# A nanobody against a helical face of 7,8-dihydroneopterin aldolase

The surface covered by this nanobody was a largely helical face of 7,8-dihydroneopterin aldolase from a Xanthomonadales bacterium, where acidic and amide side chains lay among tyrosines, histidines and a methionine. All structures and outcomes here were predicted by computer, and none was tested experimentally.

Target sequence: MDTIFIRGYKIDAIIGIYSHEKKNKQPLIFNIEISYDTTQACDSDSIEHTVDYHQICNEIYDYVSQSSFNLIEALANKVAQMILAHTIVKEVVIEILKPNALENADTAGIKIARKQNSRY

Starting nanobody: QVQLVESGGGLVQAGGSLRLSCAASGFTIEGQSAWWYRQAPGKEREWVAAILGAGSFPWYADSVKGRFTISRDNAKNTVYLQMNSLKPEDTAVYYCNVRVTVGGGGRENYWGQGTQVTVSA

Residues were numbered sequentially along each chain, not by an antibody scheme. Every mutation was made in the nanobody, and each variant was compared with the working design, the best one up to that point. The starting nanobody could not be placed reliably on the target.

## Tyrosine in place of Phe57, proline in place of Gly105, asparagine in place of Arg107

By the model's reckoning, this variant was a weaker binder than the starting design. It added a hydroxyl to CDR2, while CDR3 lost a flexible glycine and a positive charge. Neither design had a dependable pose, so contacts could not explain the difference.

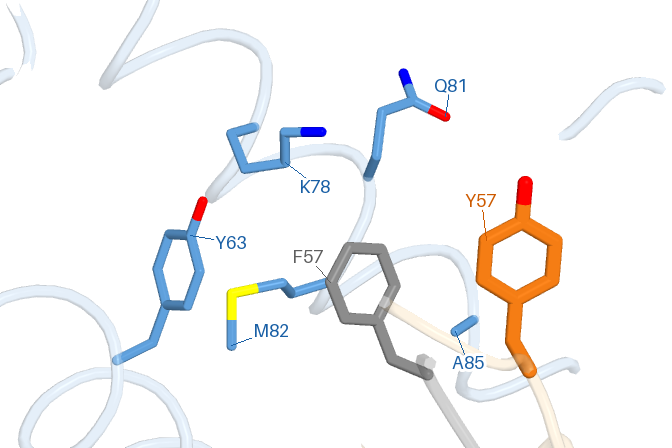
Tyrosine in place of Phe57, with the old side chain gray, the new one orange, and target residues including Tyr63 and Met82 blue. Only one of the repeated predictions is pictured each time, with dashes for its possible hydrogen bonds; the description keeps to bonds found in a majority of the models.

## Serine in place of Glu30, isoleucine in place of Leu52, proline in place of Ala54

These mutations brought a gain in predicted affinity, and the variant became the working design. A defined pose emerged, with CDR2's Ile52 against target Glu59 and Met82, and its Pro54 against target Ala85 and His86. Ser30 in CDR1 made no lasting contact. A β-branched residue and a proline may have stiffened CDR2 into a complementary nonpolar shape, though no mutation was tested alone.

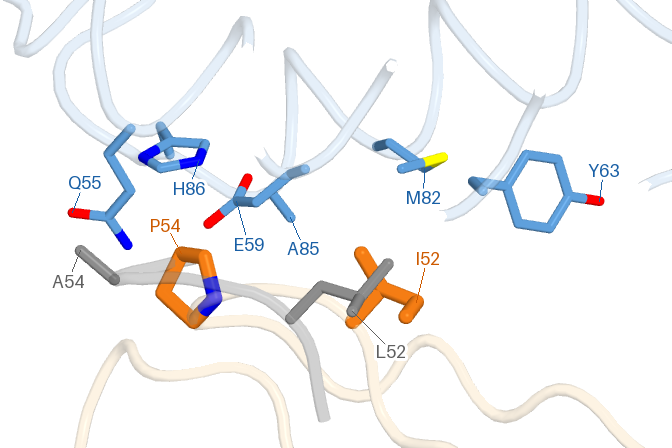
Isoleucine in place of Leu52 and proline in place of Ala54, with target Glu59, Met82, Ala85 and His86.

## Lysine in place of Ser33, tyrosine in place of Arg99, serine in place of Gly104

When these mutations were modeled, the complex was greatly destabilized. Arg99 in CDR3 had formed a salt bridge with target Asp62, which neutral tyrosine could not reproduce. The binder's Ser33 and Gly104 had grazed target Glu59 and His54, respectively, and larger residues may have crowded those spots. The variant had no reliable pose.

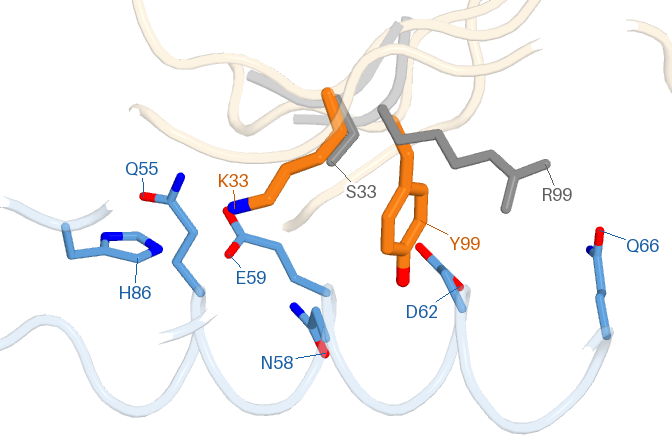
Tyrosine in place of Arg99 and lysine in place of Ser33, overlaid on the earlier pose with target Glu59 and Asp62.

## Glutamine in place of Pro54, tryptophan in place of Phe57, tyrosine in place of Trp59

Placed in the working design, these CDR2 mutations shifted predicted binding very unfavorably. Phe57 had rested on target Tyr63, Lys78 and Met82, and Trp59 on target Tyr63, Gln66 and Ser67. Both positions stayed aromatic, yet the pose became uncertain. The resized rings may have fitted poorly, or the loop may have missed its proline beside target Ala85 and His86.

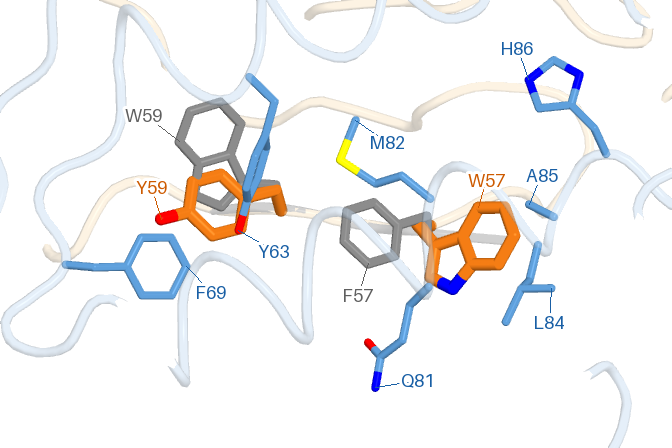
Tryptophan in place of Phe57 and tyrosine in place of Trp59, overlaid on the earlier pose with target Tyr63, Phe69 and Met82.

## Tyrosine in place of Gly31, leucine in place of Phe57

This variant's predicted interaction lost strength against the working design. Gly31 in CDR1 had made a backbone hydrogen bond to target Gln55, a close approach that tyrosine might obstruct. Leucine kept binder position 57 hydrophobic but lacked the flat ring that had met target Tyr63. No trustworthy pose remained to distinguish these explanations.

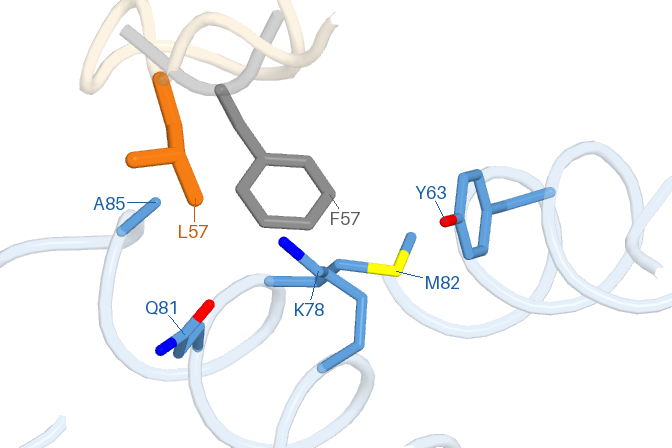
Leucine in place of Phe57, with target Tyr63, Lys78 and Met82.

## Glutamate in place of Gly55, leucine in place of Gly105, serine in place of Gly106

The model judged this variant a far weaker binder than the working design. In CDR3, the Gly105 backbone had hydrogen-bonded to target Asn58, which Gly106 also brushed. Gly55 in CDR2 had skimmed target Ala85. The variant found no settled pose, perhaps because side chains hindered the tight turns that glycine permits.

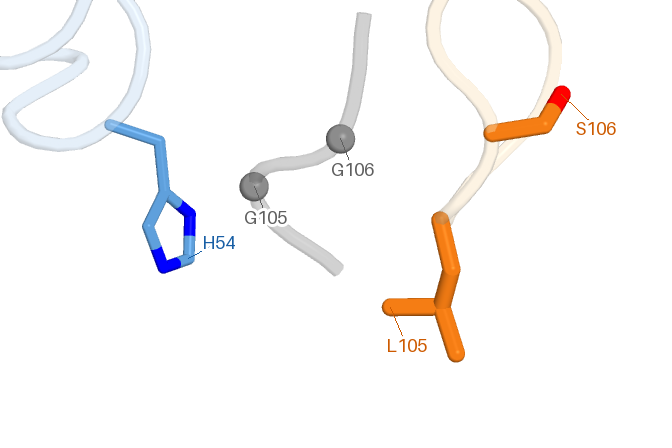
Leucine in place of Gly105 and serine in place of Gly106, overlaid on the earlier pose with target His54.

## Alanine in place of Ser33, leucine in place of Ile52, arginine in place of Gly55

The result was a large loss of predicted affinity. Restoring leucine moved the branch point of the side chain that had fitted against target Glu59 and Met82. The binder also lost a hydroxyl near target Glu59 and acquired a bulky charged group near target Ala85. Any of these could have left the pose unresolved.

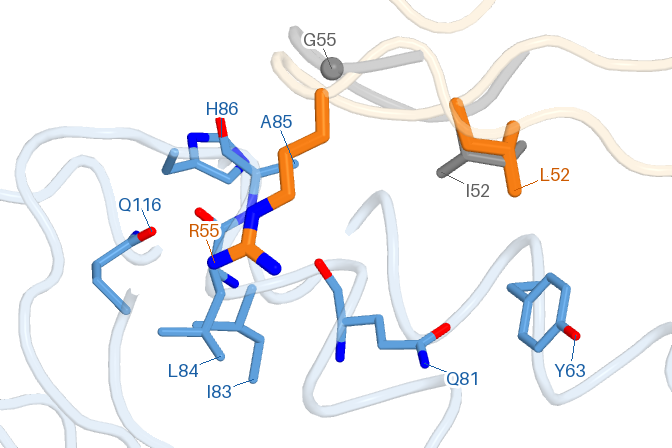
Leucine in place of Ile52 and arginine in place of Gly55, overlaid on the earlier pose with target Tyr63, Ala85 and His86.

## Lysine in place of Gln32, lysine in place of Arg99

With both lysines modeled, the complex was stabilized, and they were carried forward. Lys99 lay against target Asp62 without the salt bridge that arginine had made, while CDR1 position 32 had no steady contact before or after. The contacts did not explain the gain, but that salt bridge appeared dispensable.

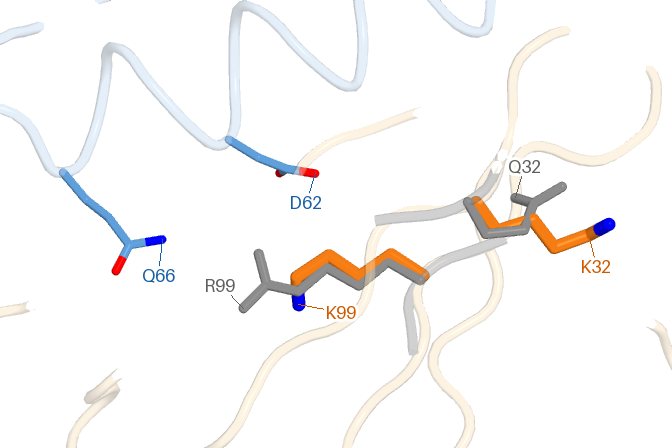
Lysine in place of Arg99 and of Gln32, with target Asp62 and Gln66.

## Serine in place of Thr28, leucine in place of Pro58, phenylalanine in place of Val100

Introduced into the working design, these mutations shifted predicted binding favorably and were kept. The positions, one in each CDR, had no consistent target contact in either form. However, the binder's Phe57 regained contact with target Tyr63, which had lapsed in the preceding working design. Replacing the neighboring proline may have let that ring settle, although its effect was not isolated.

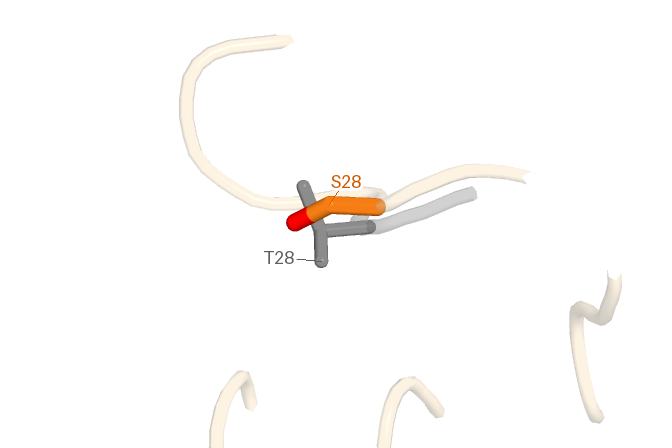
Serine in place of Thr28, with no target residue near enough to draw.

## Glycine in place of Ala34, proline in place of Gly103, glycine in place of Glu108

The predicted interaction gained strength, making this variant the working design. The mutated CDR1 and CDR3 positions did not engage the target steadily, so the effect was probably one of loop shape. Framework Tyr37 gained a hydrogen bond to target Gln66, and the backbones of Gly105 and Gly106 now both bonded to target Asn58. In exchange, the binder's Thr101 left target Gln55, and its Arg107 lost a salt bridge with target Asp62.

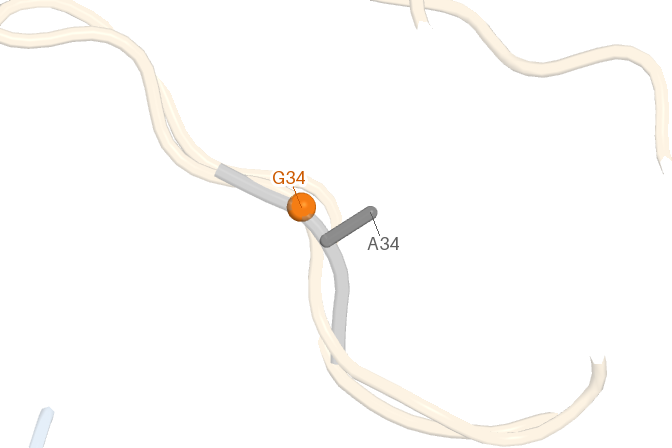
Glycine in place of Ala34, with no target residue within drawing distance.

## Leucine in place of Phe57, arginine in place of Thr101, isoleucine in place of Arg107

By the model's estimate, this variant bound far more weakly than the working design. The pose shifted. Phe57 had touched target Tyr63, Gln81 and Met82, whereas leucine met Met82 and Ala85. In CDR3, Arg101 traded threonine's hydrogen bond to target Asn58 for contact with target Ile47 and a backbone bond to target Asp52. Arg107 had lain along target Asn58 and Tyr61, but isoleucine only grazed His54.

New hydrogen bonds from the binder's Ser33 to target Gln55 and Glu59 apparently could not compensate. Its Gly31 also lost the bond to target Gln55, and its Trp35 and Tyr37 parted from target Gln66.

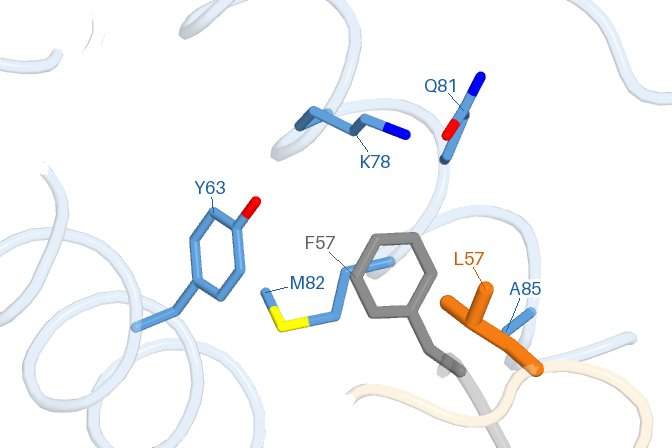
Leucine in place of Phe57, with target Tyr63, Gln81, Met82 and Ala85.

## Glycine in place of Ser33, leucine in place of Phe57, arginine in place of Lys99

Predicted affinity fell steeply with this variant. It removed a small side chain near target Glu59, restored arginine beside target Asp62, and gave up the ring on target Tyr63, Gln81 and Met82. No dependable pose survived. Every variant with Leu57 had fared worse, suggesting that the ring mattered, though other mutations always accompanied it.

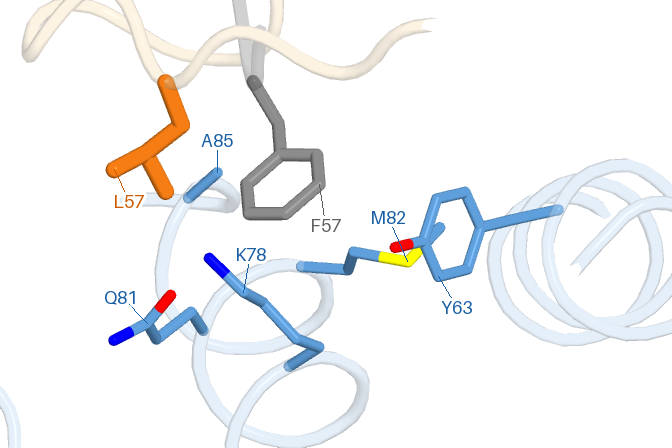
Leucine in place of Phe57, shown with target Tyr63, Gln81 and Met82.

## Leucine in place of Ile52, arginine in place of Lys99, valine in place of Phe100

When these reversions were modeled, the complex was strongly destabilized. Ile52 had nestled against target Glu59, Tyr63 and Met82, but leucine only brushed Glu59 and Met82. The binder's Trp35 and Tyr37 lost target Gln66, and its Trp59 lost target Ser67. Arg99 recovered the salt bridge to target Asp62, and the CDR2 backbone gained hydrogen bonds to target Glu59 and Ala85. Those polar gains seemed insufficient to offset the looser fit.

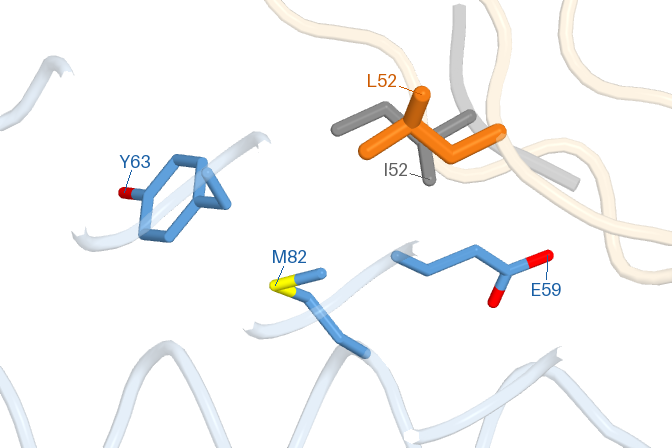
Leucine in place of Ile52, with target Glu59, Tyr63 and Met82.

## Serine in place of Trp35, leucine in place of Trp59, asparagine in place of Thr101

In the working design, these mutations moved predicted binding sharply for the worse. Trp35 in CDR1 had covered target Asp62 and Gln66, and serine held neither. Leu59 kept target Tyr63 and Gln66 but lost Ser67, while Asn101 preserved the hydrogen bond to target Asn58. Despite some new CDR2 contacts, the binder's Tyr37, Ile52 and Lys99 let go of target Gln66, Met82 and Asp62, respectively. Removing the broad indole rings was a plausible cause.

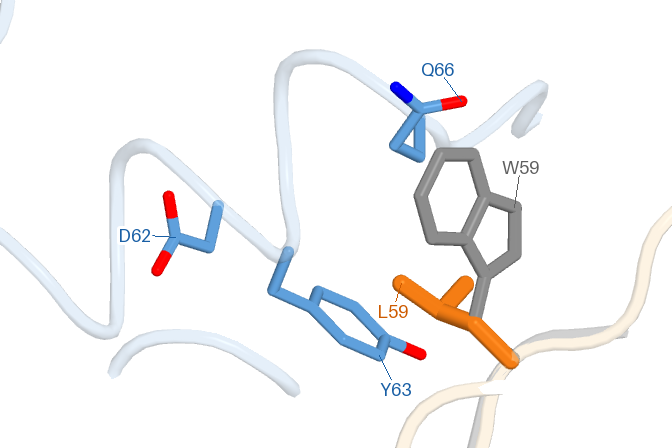
Leucine in place of Trp59, with the old binder overlaid on the new pose beside target Asp62, Tyr63 and Gln66.

## Glutamate in place of Gly53, leucine in place of Pro54, serine in place of Thr101

The modeled interaction lost much of the working design's strength. Gly53 in CDR2 had sat just within reach of target Gln55 and Glu59, where glutamate risked crowding and charge repulsion. The proline on target His86 and the threonine bonded to target Asn58 were also gone. Without a reliable pose, the cause stayed open.

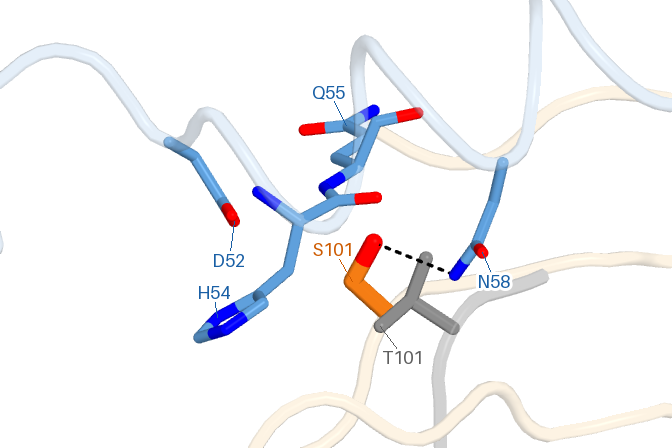
Serine in place of Thr101, with target His54, Gln55 and Asn58.

## Lysine in place of Ser33, tyrosine in place of Pro54, serine in place of Gly104

The model rated this variant a much weaker binder than the working design. Lysine might have paired with target Glu59, which Ser33 had lightly touched, but no clear pose formed. Each mutation added bulk, including at the contacts with target His86 and His54, so crowding was one possible explanation.

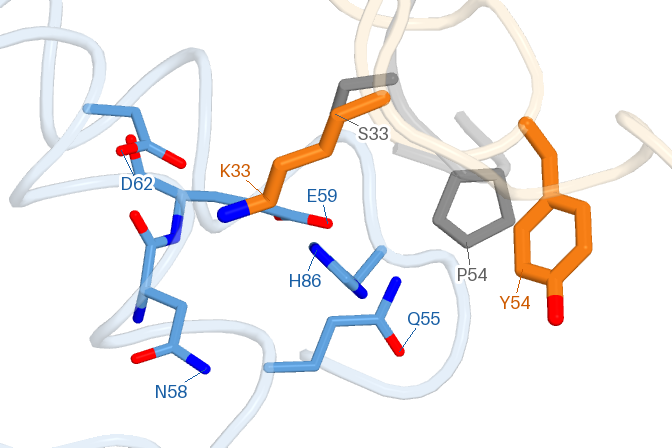
Lysine in place of Ser33 and tyrosine in place of Pro54, overlaid on the earlier pose with target Glu59 and His86.

## Threonine in place of Ser28, glycine in place of Ser56, glutamine in place of Asn109

Predicted affinity stayed about level, and the working design was retained. None of these CDR positions made a persistent target contact before or after, which may explain why modest mutations were tolerated.

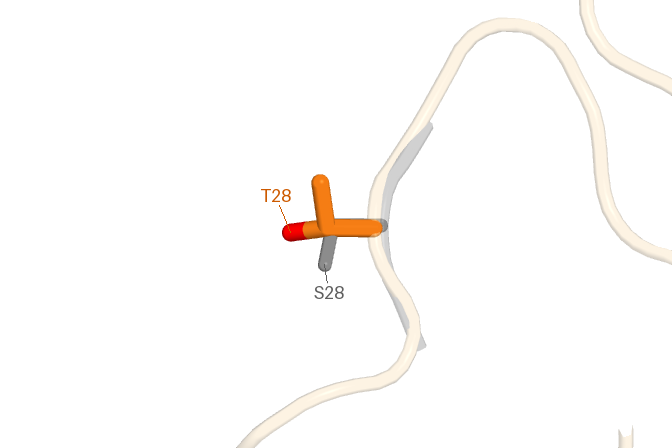
Threonine in place of Ser28, with no target residue close enough to show.

## The final design

The best design was the one completed by the mutations at positions 34, 103 and 108, and it was predicted to bind far better than the start, with a confidently modeled interface. Its accumulated mutations gave it Ser28, Ser30, Lys32, Gly34, Ile52, Pro54, Leu58, Lys99, Phe100, Pro103 and Gly108.

Final sequence: QVQLVESGGGLVQAGGSLRLSCAASGFSISGKSGWWYRQAPGKEREWVAAIIGPGSFLWYADSVKGRFTISRDNAKNTVYLQMNSLKPEDTAVYYCNVKFTVPGGGRGNYWGQGTQVTVSA

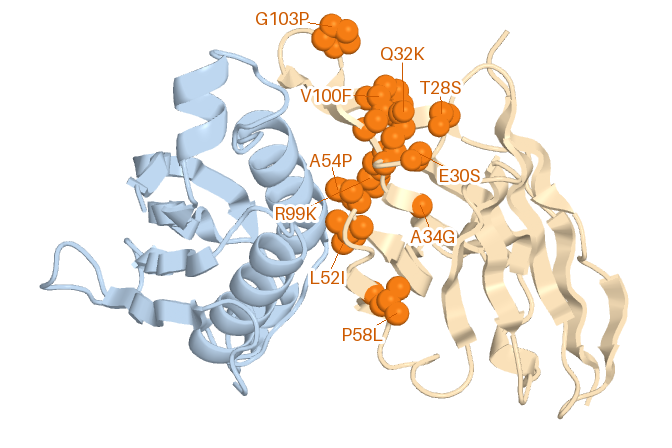
The whole final complex, with the target pale blue, the binder pale orange, and side chains that differ from the start as orange spheres.

## What the target wanted from a binder

The predictions favored a closely fitted hydrophobic CDR2: β-branched Ile52 and aromatic Phe57 over target Tyr63 and Met82, compact Pro54 on target His86, and broad Trp59 across target Tyr63, Gln66 and Ser67. More binder aromatics surrounded target Gln66, with Trp35 lying against it, Tyr37 hydrogen-bonding to it and framework Trp47 bonding to its backbone.

On the polar side, they favored small residues able to form close hydrogen bonds, namely Gly31 to target Gln55, and Thr101, Gly105 and Gly106 to target Asn58. Long basic side chains lay alongside, Lys99 on target Asp62 and Arg107 on target Asn58 and Tyr61.

They disfavored variants that put leucine at binder position 52 or 57, shrank the interface tryptophans, or enlarged the glycines facing the target, although these mutations were only tested in combinations. An extra salt bridge did not assure stronger predicted binding, whereas some mutations outside the contact surface improved it, probably by shaping the loops.